# Designing a minibinder against HypA

The binder covered a long stretch of the hydrogenase maturation factor HypA: the exposed edge of a β-strand, the helices beside it, and a largely nonpolar helical patch bordered by charged residues.

Target sequence: MHEWALAEAVVAAAVKAAKREHLDTITAIHVKLGELQQIEHEILEFALKEILAQEEPLLRSARIEFQLEKASFKCRNCQKEWTFDDADLSPEEAESIHFIPEIAHVYMRCIACSSPDFEVIHGRGIWLVSLQGVRSDGPKT

The 66-residue starting design laid its own strand along that edge, continued through an extended loop, and met the patch with its helices.

Starting sequence: GKHPVIIYFPRNDEDADGHIYMEPSEEEIKDFLRSLFSKEQLKEVIELLLKYTDNDYFKSTLKQLQ

In silico complex, binder last:
């Protein structure tokens, strides 16, 4: 399941960082979701909570915060920037792009010059933005 | 004593601990493209995507369809 695999990856990254920083516990996890990714945030949140509930004291009580990153594009031909909403896509086209963002080059054109040659500058991917936790001030090793 | 801390992850660092990214499998990509396009259409679509996308994993999968 797509959201479950992502939830496991988020937890693994959080645990790795918490160990590197010597945290006693993690109290919050802040995740940024790119608009182009086909992720149901409610399903991802549920999966994260289930995985966290199975962890020992490190993660068990962590809250999860989500932030949406809006998609944006920049034409390589004329430098025009636009958003996903500006593209005037059919529902089917939008769903295809959510599943495979690269297919945007089939359906989307620069809103100024009609070039298919653009880059995605925001809204692709999933990002662990920050962790909040508790650390002891004991002696350094 | 104990105190709260916040750990931030660098933005736009593809190898940073904070960047979580899950590509569809090669078969998922192939099946999806085949569901959208006829064999004739797919030739043109692959050429267009190979020209404009920067994603090497995706490009490698497309070349298998050629």
């Amino acid at each position: 399941m797509h959201e479950w695999a992502l939830a496991e990856a988020v937890v693994a990254a959080a645990v790795k960082a918490a160990k590197r920083e010597h945290l006693d516990t993690i109290t919050a996890i802040h995740v940024k979701l790119g608009e182009l990714q086909q992720i149901e945030h409610e399903i991802l949140e549920f999966a994260l909570k289930e995985i966290l509930a199975q962890e020992e004291p490190l993660l068990r009580s962590a809250r999860i915060e989500f932030q949406l990153e809006k998609a944006s594009f920049k034409c390589r031909n004329c430098q025009k920037e636009w958003t996903f909403d500006d593209a005037d896509l059919s529902p089917e086209e939008a769903e295809s792009i959510h599943f495979i963002p690269e297919i945007a080059h089939v359906y989307m054109r620069c809103i100024a010059c009609s070039s298919p040659d653009f880059e995605v500058i925001h809204g692709r991917g999933i990002w662990l933005v920050s962790l909040q936790g508790v650390r002891s001030d004991g002696p350094k090793t | 004593g104990k105190h709260p801390v916040i750990i931030y992850f660098p933005r736009n660092d593809e190898d940073a601990d904070g960047h979580i990214y899950m590509e569809p499998s090669e078969e998922e990509i192939k099946d999806f493209l085949r569901s959208l396009f006829s064999k004739e259409q797919l030739k043109e679509v692959i050429e267009l995507l190979l020209k404009y996308t920067d994603n090497d994993y995706f490009k490698s999968t497309l070349k298998q369809l050629q």

All structures and binding effects described here were predicted by computation, and none is an experimental finding. Each variant was compared with its parent, the best design up to that point, and only a predicted improvement replaced the parent.

## The helical patch

Predicted affinity for the target fell sharply after L to H at position 49. In the binder's second helix, leucine had rested against target V106. The histidine variant could not be placed reliably, so its contacts were unknown, but a polar ring plausibly suited this nonpolar site poorly.

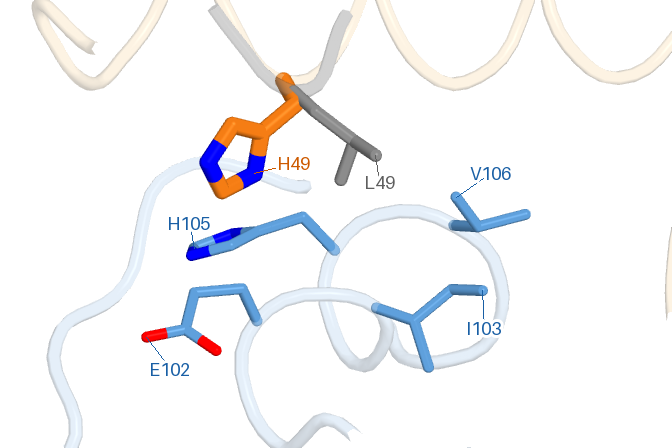
L (gray) to H (orange) at position 49, laid onto the parent's pose, with target E102, I103, H105 and V106 in blue. Dashes in these pictures mark polar contacts in a single prediction; the text follows the consensus of the predictions, so the two can differ.

All told, the variant with L to Q at position 48 was predicted to bind no differently. This neighboring leucine had touched target H105 and V106, whereas glutamine hydrogen-bonded to the H105 backbone. The bond may have compensated for the lost packing. Both leucines stayed.

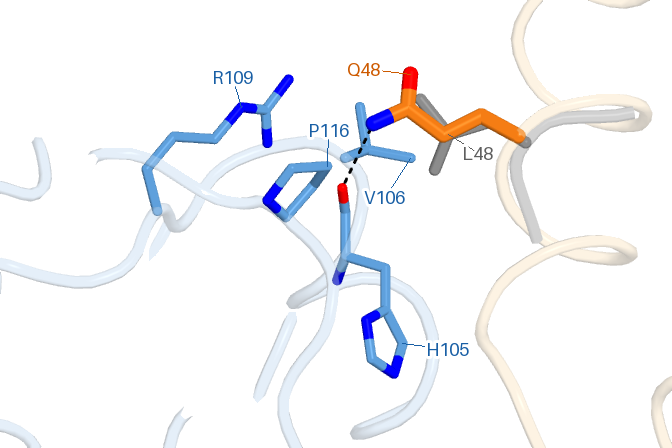
L to Q at position 48, with target H105, V106, R109 and P116.

## The strand edge and the extended loop

For H to K at position 3 together with E to Y at position 23, the prediction was better binding. In the binder's strand, lysine kept the backbone hydrogen bond to target R135 and still touched D137, though histidine's hydrogen bond to that aspartate was lost. In the loop, glutamate had formed a salt bridge with target R124 but sat near the like charge of E102. Tyrosine instead lay against E102 and hydrogen-bonded to it, and binder P24 gained contact with target F99. Relief of repulsion was a plausible reason, but neither change was tested alone. Both were carried forward.

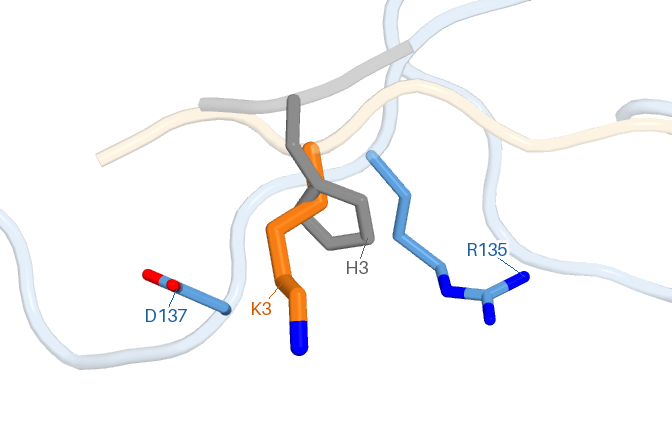
H to K at position 3, with target R135 and D137.

With H to Y at position 19, the binder ranked alongside the parent in predicted binding. The loop histidine had lain against target G125 and W127. Tyrosine kept both contacts and reached R124, hydrogen-bonding to its backbone, yet the additions brought no evident benefit.

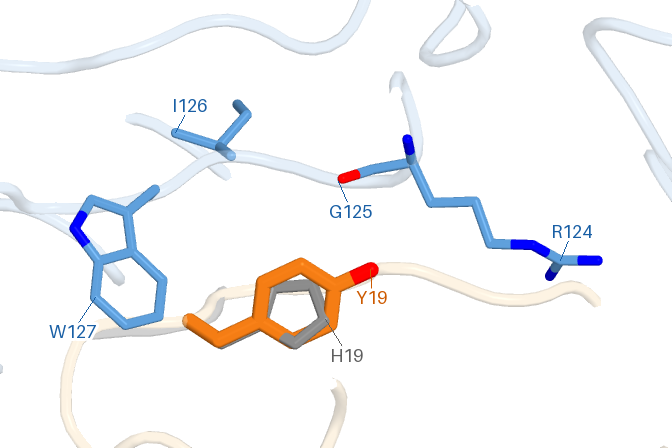
H to Y at position 19, with target R124, G125, I126 and W127.

Changing D to E at position 17 rendered the binder stronger in modelled binding. In the parent, this loop aspartate only grazed target A13 and R20. Glutamate, one methylene longer, formed a salt bridge with R20, suggesting that the charge already suited the site and needed more reach. This variant became the parent.

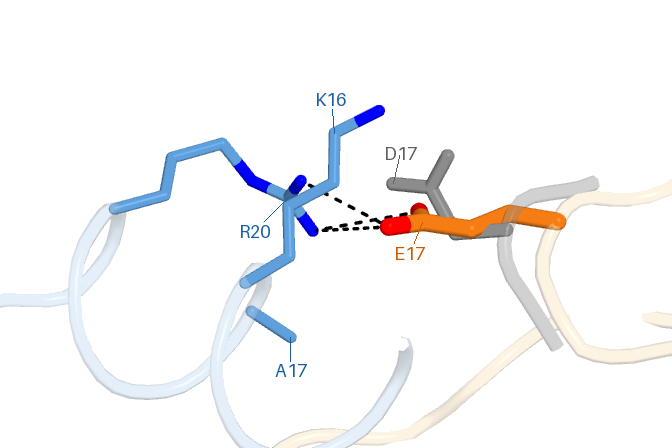
D to E at position 17, with target K16, A17 and R20.

Incorporating I to T at position 6 reduced predicted affinity. Both side chains merely brushed target S130, L131 and Q132, so the local contacts offered no explanation. Far from this strand position, binder Y52 lost a hydrogen bond to target R76, and binder N55 lost its packing against target E102.

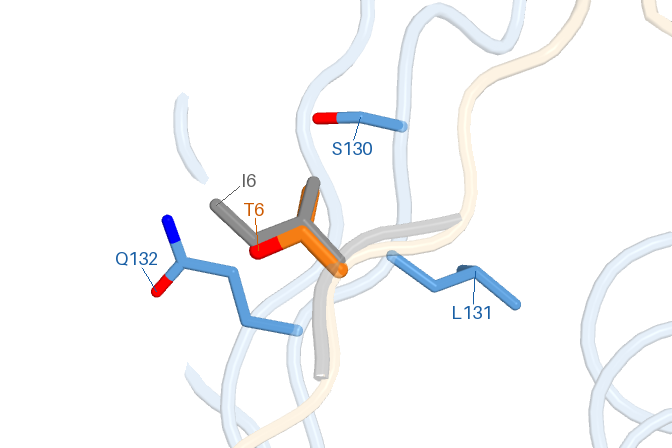
I to T at position 6, with target S130, L131 and Q132.

Computed affinity dropped after F to Y at position 9. Phenylalanine, in the binder's strand, had nestled among target A17, L128, V129, S130 and L131, with a backbone hydrogen bond to V129. Tyrosine retained only the packing against V129. The mostly nonpolar pocket probably could not accommodate the added hydroxyl without disturbing the strand pairing.

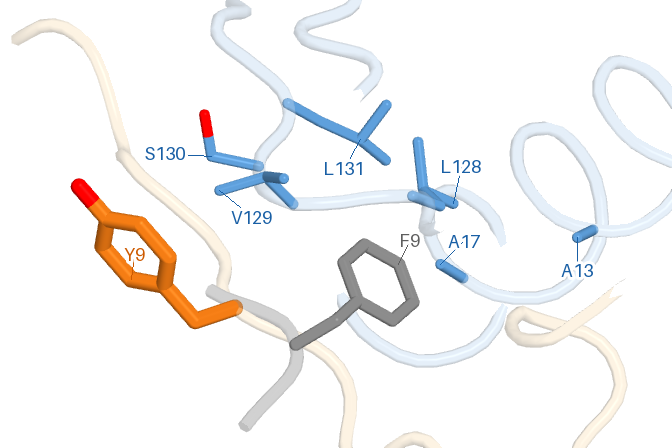
F to Y at position 9, with target A13, A17 and L128 through L131.

Overall, the variant with R to Q at position 11 and G to A at position 18 was expected to bind like the parent. Arginine had formed a salt bridge with target E69 while sitting near positively charged K32. Glutamine gave up the bridge and hydrogen-bonded to target K32 and the L128 backbone, so losses and gains may have cancelled. Further along the loop, alanine preserved glycine's backbone bond with target L128. Neither change was kept.

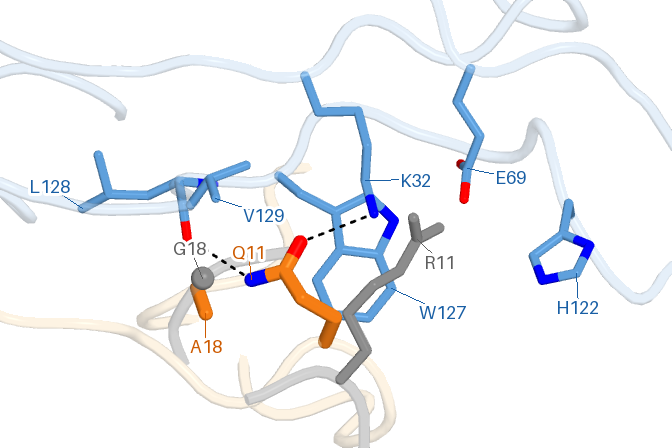
R to Q at position 11 and G to A at position 18, with target K32, E69, W127 and L128.

For Y to E at position 21, the computed call was better binding. The loop tyrosine had made only glancing contact with target L6, Q37 and G125. Glutamate settled against target R124 and G125 and formed a salt bridge with the arginine, which had lost an acidic partner when binder position 23 changed. Restoring that charge pairing likely helped. Binder F32 and L33 also took over contact with target I103 from binder F37. The change was carried forward.

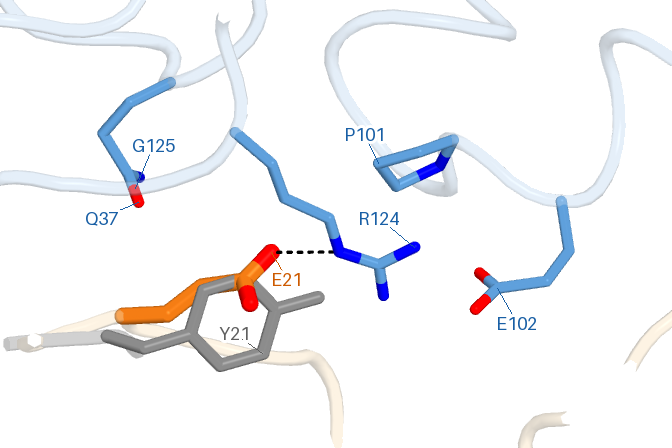
Y to E at position 21, with target Q37, R124 and G125.

## The rim of the interface

With G to H at position 1, the binder was predicted to rank level with the parent. The terminal glycine had shared a backbone hydrogen bond with target D137, while histidine only skimmed R135, S136 and D137. Chain ends are often mobile, which may be why the bond seemed dispensable.

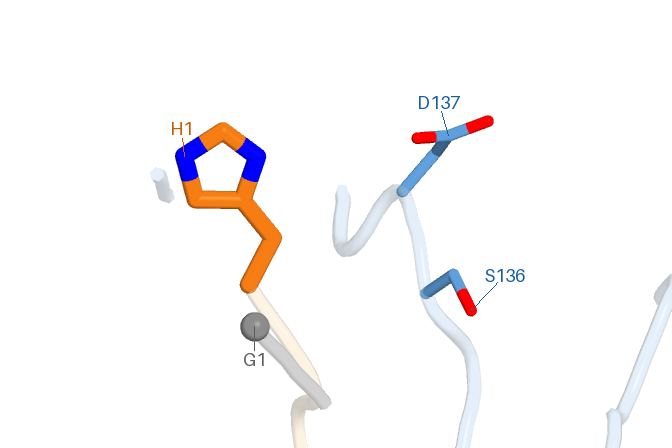
G to H at position 1, with target S136 and D137.

Changing N to D at position 12 left modelled binding neither stronger nor weaker. Neither loop residue made lasting contact with the target, so the new negative charge had no obvious partner there.

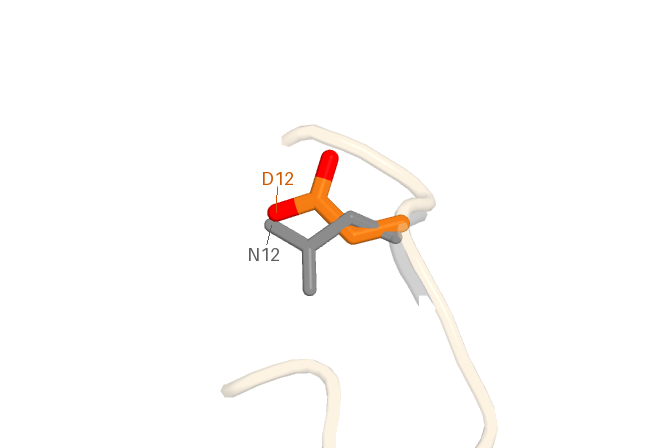
N to D at position 12, with no target residue close enough to draw.

Incorporating E to L at position 47 did not alter predicted affinity. This site in the binder's second helix stayed clear of the target with either residue, so the added hydrophobic surface found nothing on HypA to cover.

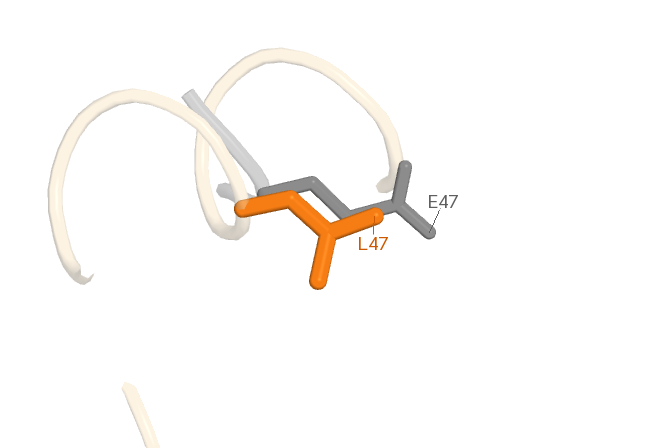
E to L at position 47, with no target residue close enough to draw.

## Contacts along the loops and strand

Predicted affinity declined after E to K at position 21. The binder's glutamate had paired with target R124 and touched G125, whereas lysine held no stable contact. A positive side chain was presumably unwelcome beside the arginine, in keeping with the earlier gain from an acid here.

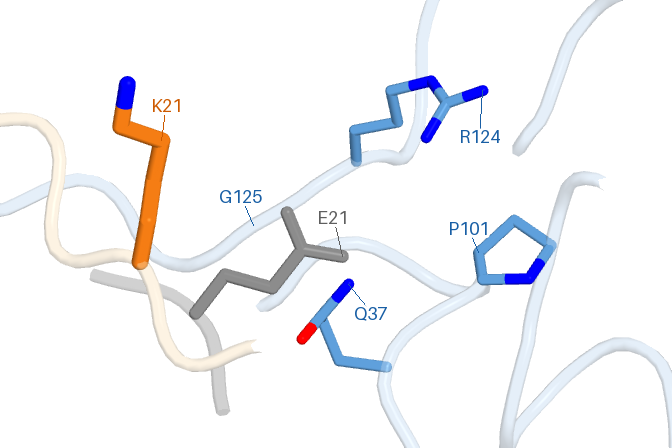
E to K at position 21, with target Q37, P101, R124 and G125.

All told, I to T at position 6, made now on the newer parent, left predicted binding unchanged. Both residues again made only faint contact with target S130, L131 and Q132. The earlier penalty therefore did not seem to reflect a fixed need for isoleucine.

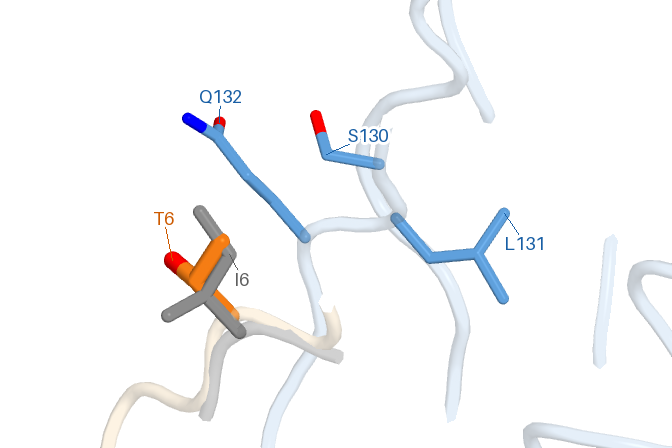
I to T at position 6, beside target S130, L131 and Q132.

For T to I at position 53, the prediction was weaker binding. In the loop after the binder's second helix, both residues lay against target E102 and H105, though contact with target I103 shifted from binder F32 and L33 back to F37. A small hydroxyl-bearing side chain may have suited these polar neighbors better than a bulkier hydrocarbon.

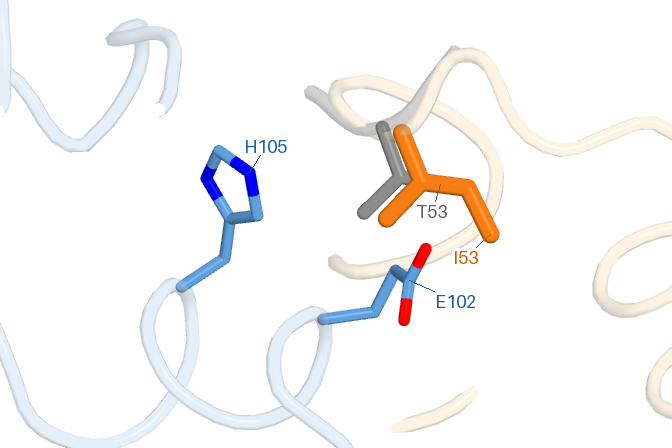
T to I at position 53, with target E102 and H105.

With H to Y at position 19, the binder again ranked alongside its parent in predicted affinity. Here histidine already hydrogen-bonded to the backbone of target R124. Tyrosine traded that bond for contact with G125, and either ring appeared adequate against target W127.

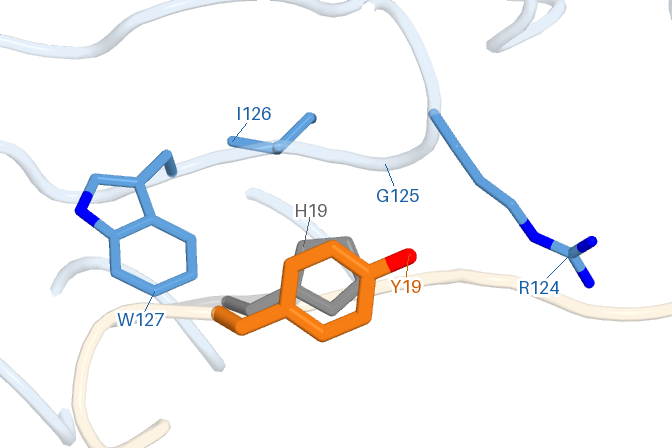
H to Y at position 19, beside target R124 through W127.

Combining H to Y at position 19 with M to D at position 22 rendered the binder weaker in modelled binding. Tyrosine touched target R124, G125 and W127 but lacked histidine's hydrogen bond. The loop methionine had covered target A5 and L6, while aspartate kept L6, left A5 and hydrogen-bonded to target H2. Since tyrosine alone had been neutral on this parent, suspicion fell on placing a charge against nonpolar residues, or on the combination.

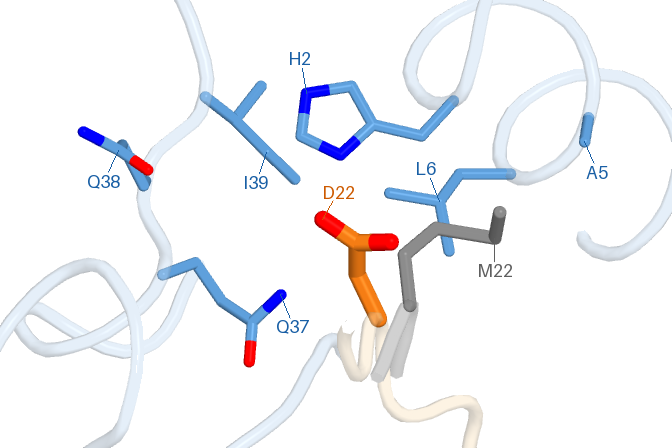
M to D at position 22, with target H2, A5, L6 and Q37.

Incorporating I to T at position 6 and N to D at position 12 did not shift computed affinity. Threonine, like isoleucine, scarcely met the target strand, and position 12 remained out of contact. Each change had also been neutral alone on this parent.

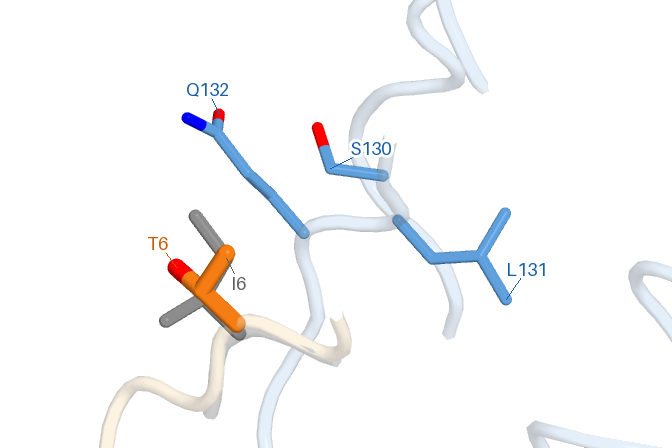
I to T at position 6, near target S130, L131 and Q132.

Predicted affinity was unchanged after D to P at position 13 with M to D at position 22. Neither residue at loop position 13 engaged the target, and binder D22 again exchanged methionine's contact with target A5 for a hydrogen bond to H2. Aspartate was thus tolerated in one pairing but accompanied a loss in another. Proline might have compensated by stiffening the loop, but the contacts did not settle this.

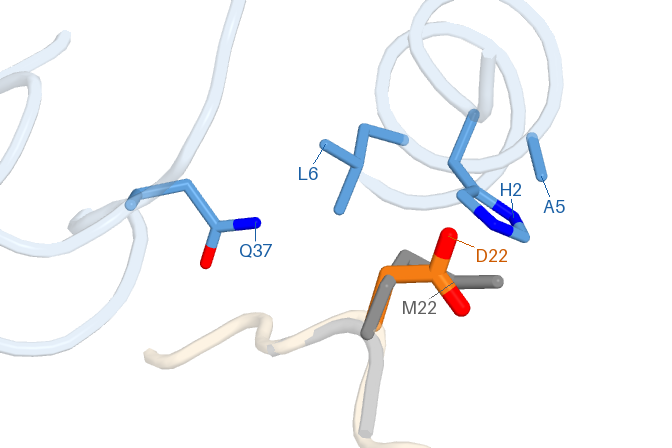
M to D at position 22, beside target H2, A5, L6 and Q37.

## The whole interface

The best design carried H to K at position 3, D to E at position 17, Y to E at position 21 and E to Y at position 23. Its predicted binding was far better than that of the starting design, and its interface was modelled with confidence.

Final sequence: GKKPVIIYFPRNDEDAEGHIEMYPSEEEIKDFLRSLFSKEQLKEVIELLLKYTDNDYFKSTLKQLQ

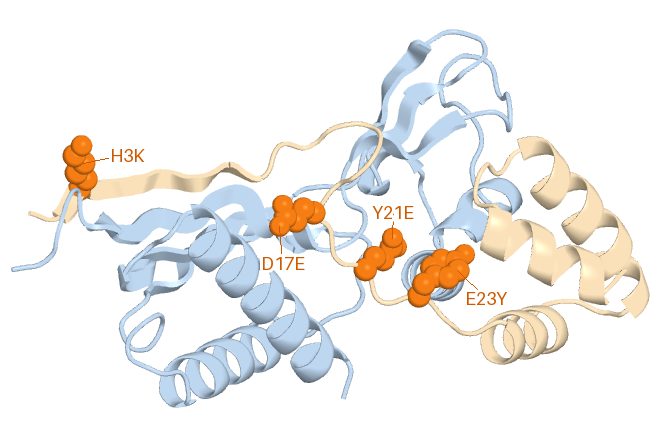
The final complex, with the target pale blue, the binder pale orange and the changed side chains as orange spheres.

The predictions favored a binder strand paired with the target's edge, supported by nonpolar side chains at two sensitive sites: F9 in the pocket by target A17 and L131, and L49 against target V106. Binder I7, I20, I29, F32 and F58 supplied further packing but were never varied.

In the extended loop, the predictions favored glutamates at positions 17 and 21, within reach of target R20 and R124. They also favored an uncharged hydrogen-bond donor, Y23, beside target E102, although this was tested only with binder K3. Position 53 did better with small, polar threonine, position 19 accepted either ring, and methionine remained the safer choice at position 22.

The changes to avoid, by these predictions, were added polarity at binder positions 9 and 49, a positive charge at 21 and extra hydrophobic bulk at 53. Changes at the rim brought no predicted gain, and neither did a new hydrogen bond reliably help.